# Minibinder design against Aquifex SixA

The target is the phosphohistidine phosphatase SixA from Aquifex.

Target sequence: MFWVFLVRHGEAYPEEVDPQRPLTEKGRKDTEKIAKALKNFGVKPELIYTSPKLRAKQTAKIIANILGVEKIRETELLLPNTDPKETSKLIDGKNVVLCGHLPNLARLFSLLYLSEDNERRVNLSTSGALVLKWKDFWVLELLLEPSVL

Starting binder sequence: MAKIDADAEFPSLQEAIDEMADGEATREDYTVTLVDGSKEEAVLFRYKNGSSAIAVEYQNKFYAVTANPGEEFEGVDLTR

Every structure and binding outcome described here is computed rather than measured.

## Round 1: F10M

F10, in the binder's first strand, rests against target L102. Relative to the starting design, our initial template, the predicted outcome for F10M is a large loss. The variant has no reliable pose on the target. A flexible methionine probably cannot replace the broad, rigid ring against L102.

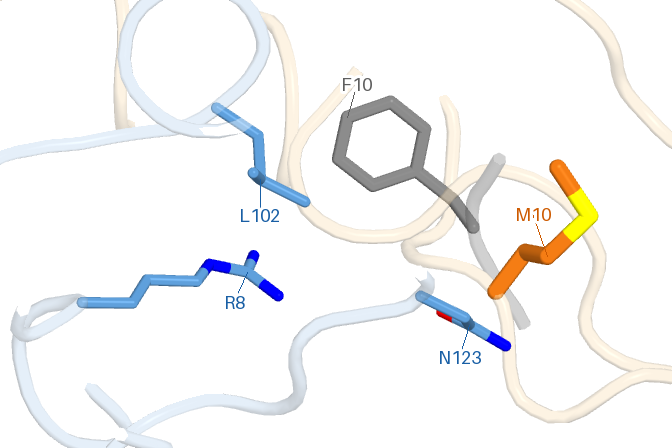
F10M overlaid on the earlier design's pose near target R8, L102 and N123, with the old side chain gray, the new one orange and target residues blue. The close-ups each come from a single predicted structure, whose polar contacts are dashed; some don't hold up in repeat predictions, and the text doesn't count them.

## Round 2: E19T

Binder E19, in the first helix, forms a salt bridge with target R8, hydrogen-bonds to H9 and the L102 backbone, and lies against H9, H101 and L102. The E19T variant is predicted to bind far worse than the template. No dependable complex emerges. Threonine likely lacks both the reach and the negative charge this site calls for.

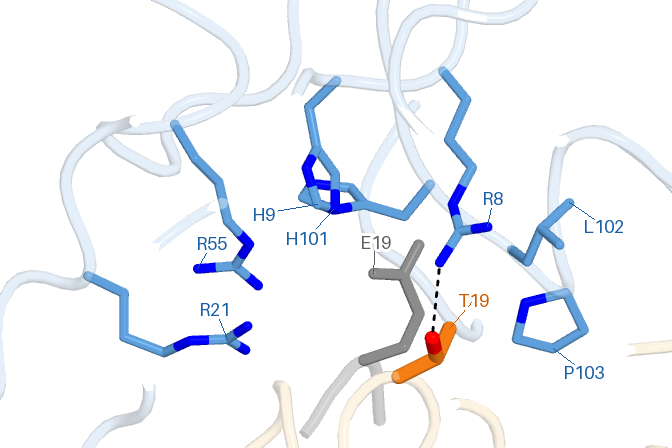
E19T with target R8, H9, R21, R55, H101, L102 and P103.

## Round 3: A2S

A2 sits in the binder's N-terminal loop and makes no lasting contact with the target. In the model, A2S appears favorable to binding, and it joins the template. S2 makes no lasting contact either, but binder E19 trades its L102 contacts for hydrogen bonds to target H101 and, through backbone, R55. The contacts do not explain how serine causes this.

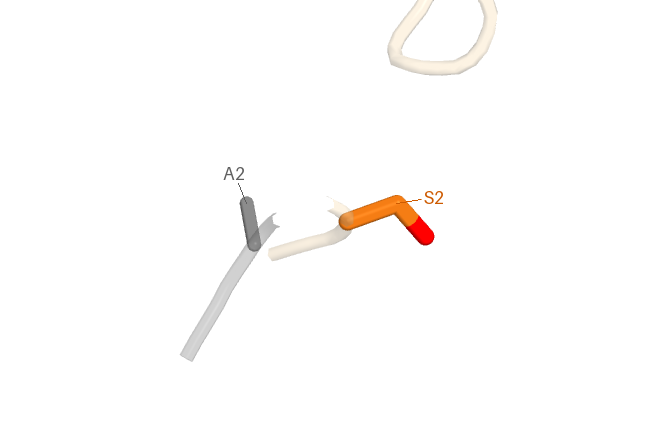
A2S, with no target residue close enough to draw.

## Round 4: N68F

Binder N68, in the loop after the fifth strand, hydrogen-bonds to target D83 and R107 and leans on D83. With N68F, predicted binding drops sharply. The variant cannot be placed with confidence. A bulky ring that cannot replace those hydrogen bonds is presumably a poor fit between charged residues.

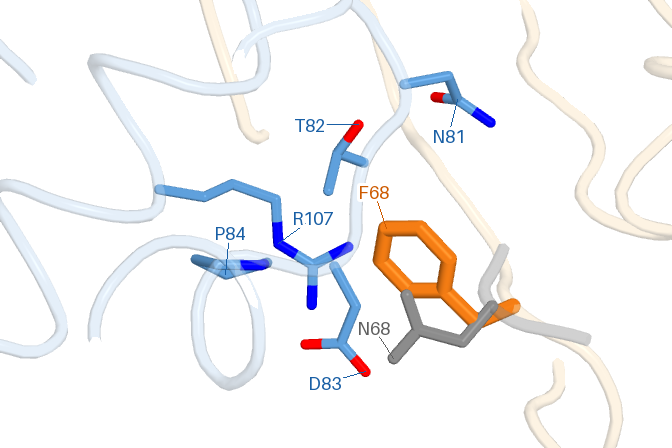
N68F with target N81, T82, D83, P84 and R107.

## Round 5: T66V

T66, in the binder's fifth strand, touches target P103 and hydrogen-bonds to R107. T66V makes the binder a much stronger predicted partner for the target and is carried forward. V66 gives up the hydrogen bond and packs against both P103 and R107. Valine keeps threonine's branched shape but swaps hydroxyl for methyl, which probably suits the proline ring and the arginine's hydrocarbon stem.

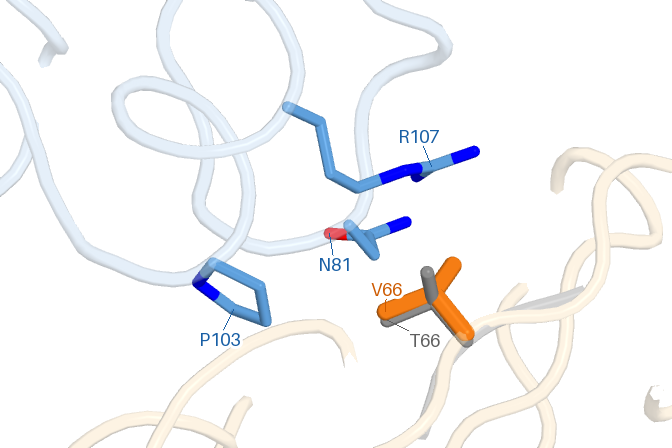
T66V with target N81, P103 and R107.

## Round 6: N68E

Binder loop residue N68 still hydrogen-bonds to target D83 and R107. The N68E variant's computed affinity is far lower than the template's. E68 forms a salt bridge with R107 but puts its negative charge beside D83, and some nearby packing on target L102 and P103 is lost. Repulsion may outweigh the new bridge. Together with N68F, this suggests a need for a small, neutral amide that can both donate and accept hydrogen bonds.

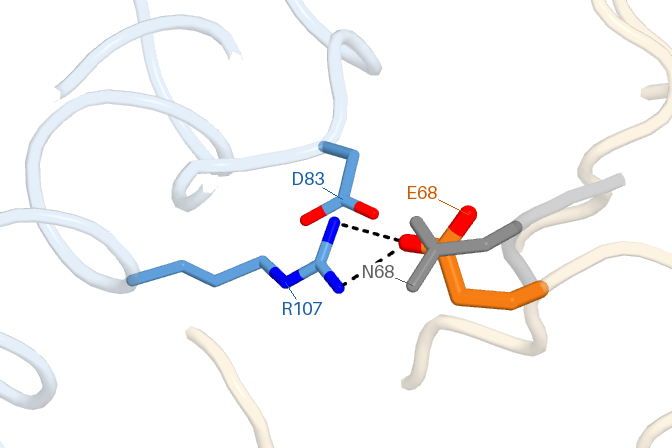
N68E with target D83 and R107.

## Round 7: D7P

D7, in the loop before the binder's first strand, contacts target P103 and R107 and forms a salt bridge with the latter. The predicted outcome for D7P is a gain, and the edit enters the template. P7 makes a backbone hydrogen bond to target R121, as binder L78 and R80 now do, while binder D5 takes over the R107 salt bridge. Proline may stiffen the loop in a shape that helps both ends of the binder meet R121.

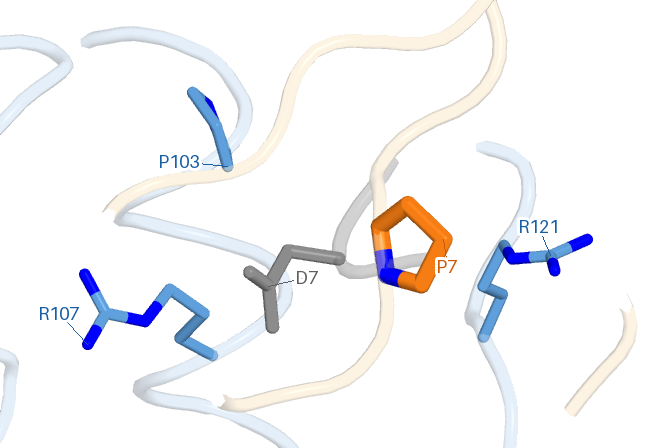
D7P with target P103, R107 and R121.

## Round 8: A64S

A64, in the binder's fifth strand, only grazes target P103. The A64S variant is modelled as a much poorer binder than the template. S64 grazes P103 too, but binder P7 loses its bond to target R121 and binder M20 slips off target N81. A hydroxyl may be costly in these nonpolar surroundings, though so light a contact hardly explains the size of the drop.

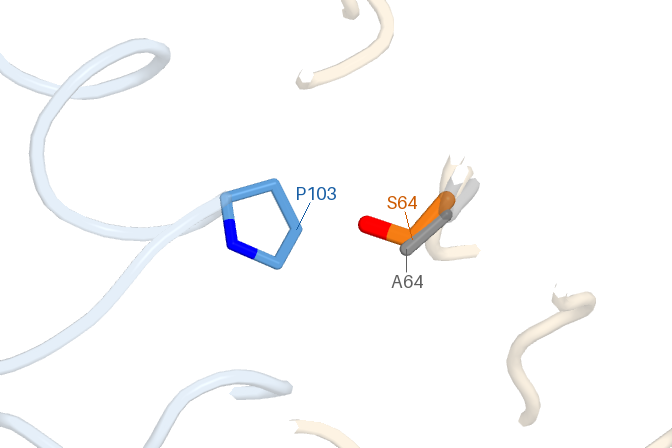
A64S with target P103.

## Round 9: E15Q

Binder E15, in the first helix, paired with target R8 in the starting design but has no persistent contact in the template. E15Q appears unfavorable to predicted binding. Q15 has no persistent contact either, while binder E19 loses its R8 salt bridge and binder P7 and L78 let go of target R121. The negative charge may help at a distance near R8.

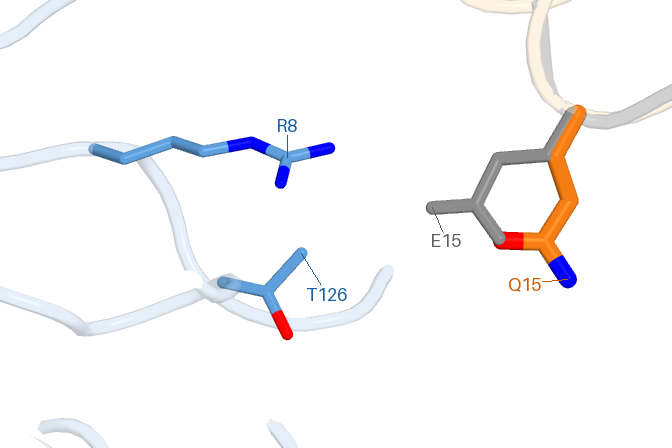
E15Q with target R8 and T126.

## Round 10: R80Y

R80, the binder's last residue, makes a backbone hydrogen bond to target R121. With R80Y, predicted binding stays about level, and the template is unchanged. Y80 keeps the bond. Binder P7 and L78 lose theirs to R121, while binder E9 gains a backbone bond to target N123. The side chain probably matters little because the contact uses the main chain.

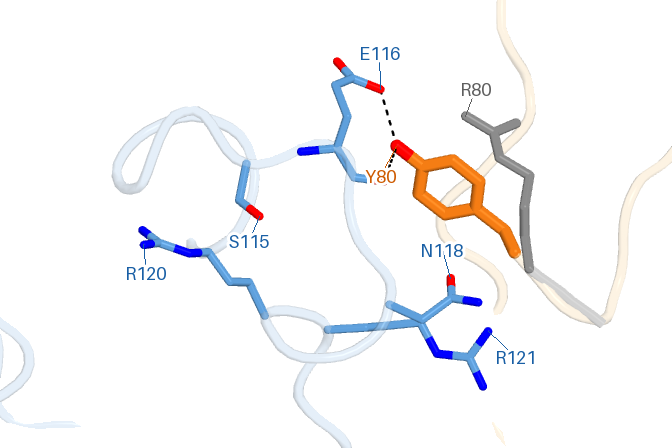
R80Y with target S115, E116, N118, R120 and R121.

## Round 11: Y47F

Y47, in the binder's third strand, lies against target N81. Y47F leaves the binder far weaker in the prediction. No trustworthy pose remains. Only the hydroxyl has been removed, so it seems important, although Y47 shows no hydrogen bond to the target that would explain why.

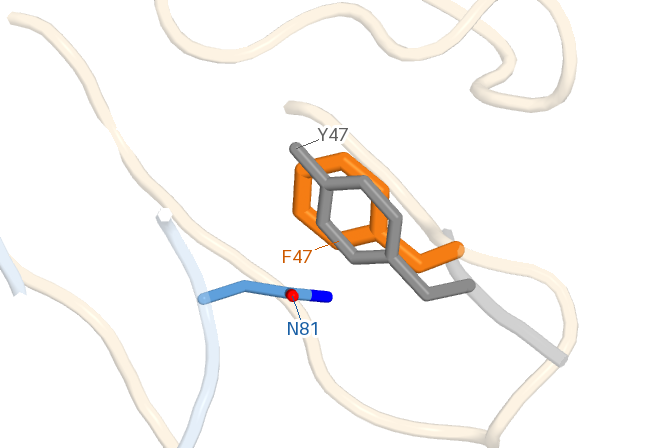
Y47F with target N81.

## Round 12: D18E

Binder D18, in the first helix, touches target E15 and R21. It hydrogen-bonds to the backbone of target E15, despite their like charges, and has a backbone bond to R21. The D18E variant's expected affinity is far below the template's.

E18 adds a salt bridge with R21 and touches target P14, but loses the bond to target E15 and approaches the negative target E16. Backbone bonds from binder P7 to R121 and binder E19 to R55 also disappear. Aspartate's shorter reach likely fits this spot better.

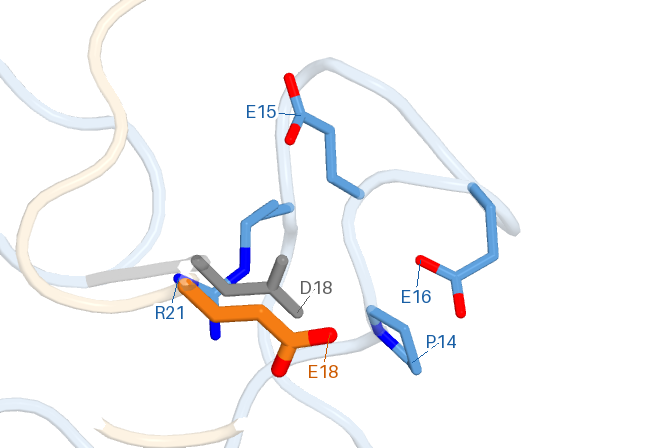
D18E with target P14, E15, E16 and R21.

## Round 13: L78Q

L78, in the binder's C-terminal loop, makes a backbone hydrogen bond to target R121. The computed outcome for L78Q is a large loss. Q78 has no stable target contact, and binder P7 and R80 also release R121. Leucine's nonpolar side chain may hold the tail in position so that its backbone can reach the target.

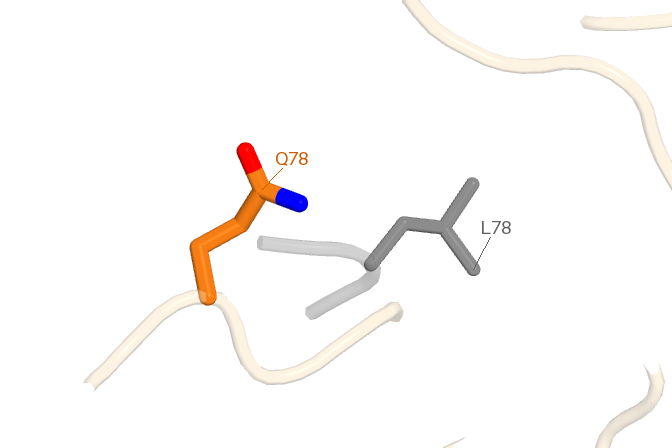
L78Q, with the old binder overlaid on the new pose and no target residue close enough to draw.

## Round 14: V56L

V56, in the binder's fourth strand, has no regular contact with the target. The V56L variant is predicted to bind about as well as the template and is not carried forward. L56 also stays clear of the target, and the fold apparently accommodates the slightly larger side chain.

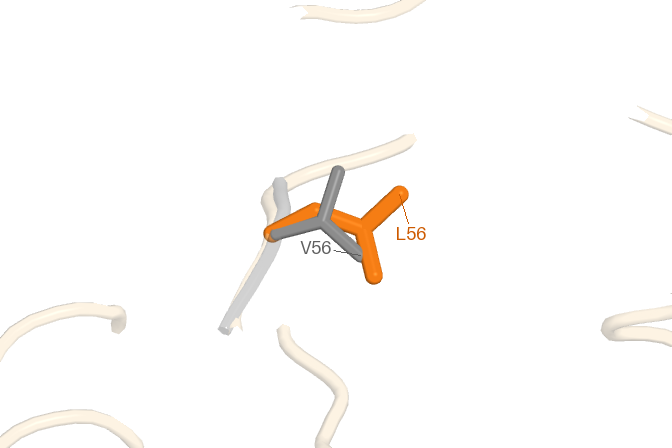
V56L, with no target residue within drawing range.

## Round 15: R80K

The binder's terminal R80 holds target R121 through a backbone hydrogen bond. R80K appears inconsequential for predicted binding, so the template keeps arginine. K80 makes the same bond. As with tyrosine, this points to the main chain doing the work.

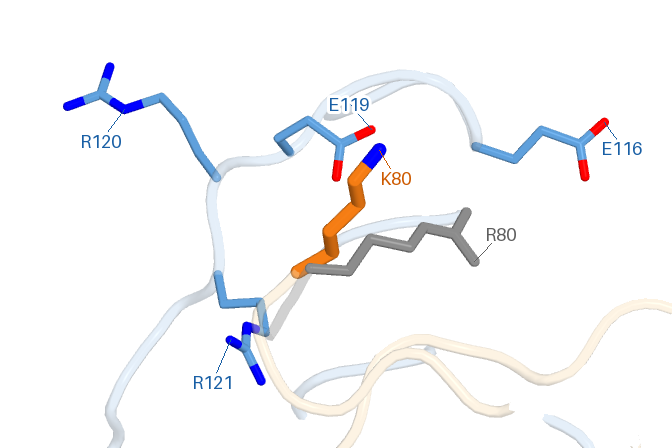
R80K with target E116, E119, R120 and R121.

## Round 16: E9D

E9, in the binder's first strand, has no sustained target contact. With E9D, modelled binding falls steeply. D9 just brushes target R121, while binder D18 loses its bond to target E15 and its packing on that residue and R21. Aspartate is less suited to strands than glutamate and may distort this one, but the local contacts give no clear cause.

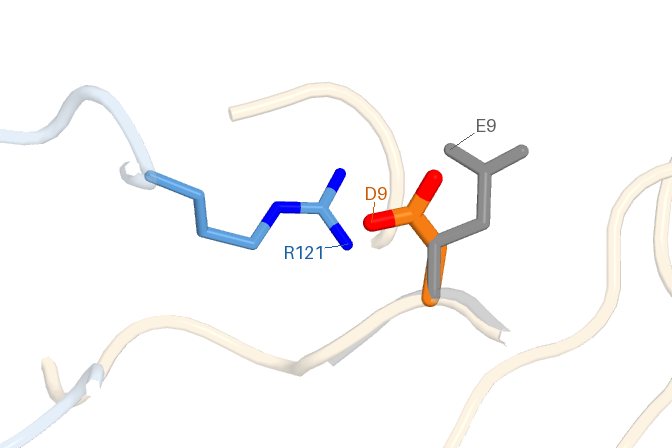
E9D with target R121.

## Round 17: Y47Q

Binder Y47 still rests on target N81 from the third strand. Y47Q greatly reduces the binder's predicted hold on the target. As with Y47F, the pose is unreliable. Neither a bare ring nor a flexible polar side chain substitutes, suggesting that ring and hydroxyl are needed together.

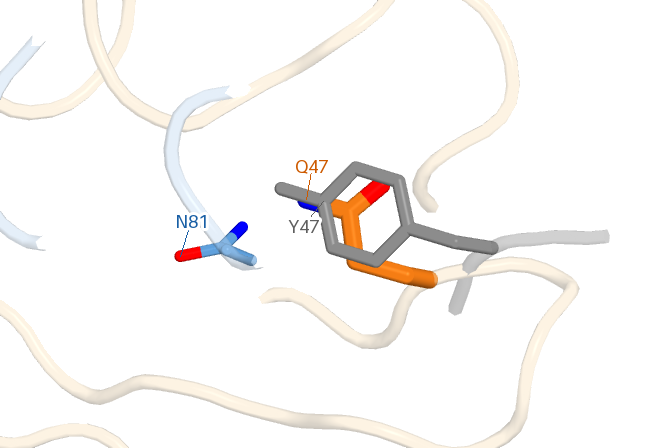
Y47Q with target N81.

## Round 18: N49T

N49, in the loop between the binder's third and fourth strands, makes only glancing contact with target N81. The N49T variant's predicted affinity is about the same as the template's, and the edit is not kept. T49 touches N81 just as lightly, so this peripheral position probably accepts either small polar residue.

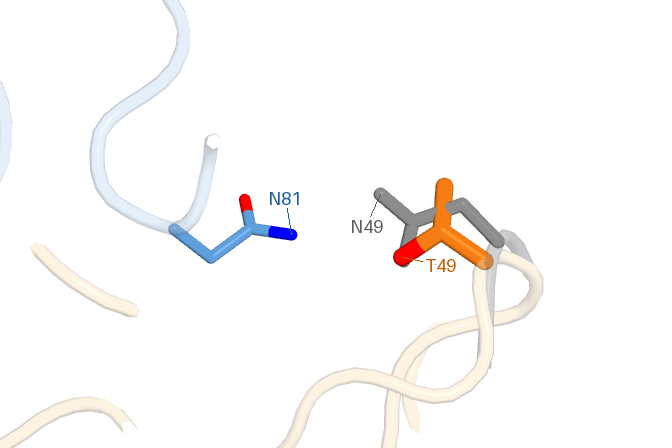
N49T with target N81.

## Final design and what SixA wants from a binder

The best design overall is A2S/D7P/T66V. It is predicted to bind far better than the starting design, with a confidently modelled interface.

Final binder sequence: MSKIDAPAEFPSLQEAIDEMADGEATREDYTVTLVDGSKEEAVLFRYKNGSSAIAVEYQNKFYAVVANPGEEFEGVDLTR

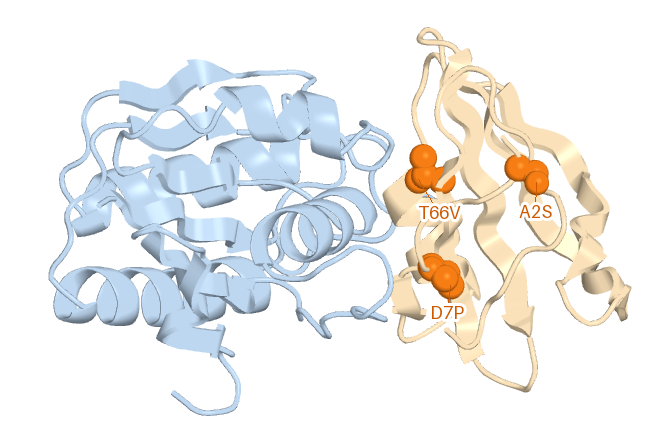
The final complex, with the target pale blue, the binder pale orange and the side chains that differ from the start as orange spheres.

The predictions favor acidic residues facing the target's basic site. Binder E19 reaches target R8, R55, H9 and H101, with the short D18 beside target R21 and binder E15 apparently supporting from a distance. Binder D5, D22 and R27 form salt bridges with target R107, K53 and E15, respectively, though none of them was edited.

Over target L102 and P103, the predictions favor nonpolar side chains: aromatic F10, branched V66 and small A64. Target N81 is best met by binder Y47 with both ring and hydroxyl, and the D83/R107 pair by the neutral N68. Target R121 is held through binder backbone, with proline favored at position 7 and leucine at 78. Serine is preferred at binder position 2 for unclear reasons, while positions 49, 56 and 80 tolerate the replacements tried.

The predictions argue against shortening binder E9, lengthening D18, removing the charge at 15 or 19, making 64 or 78 polar, and placing a bulky or acidic residue at 68. A new salt bridge alone is no assurance of better predicted binding, as N68E and D18E show.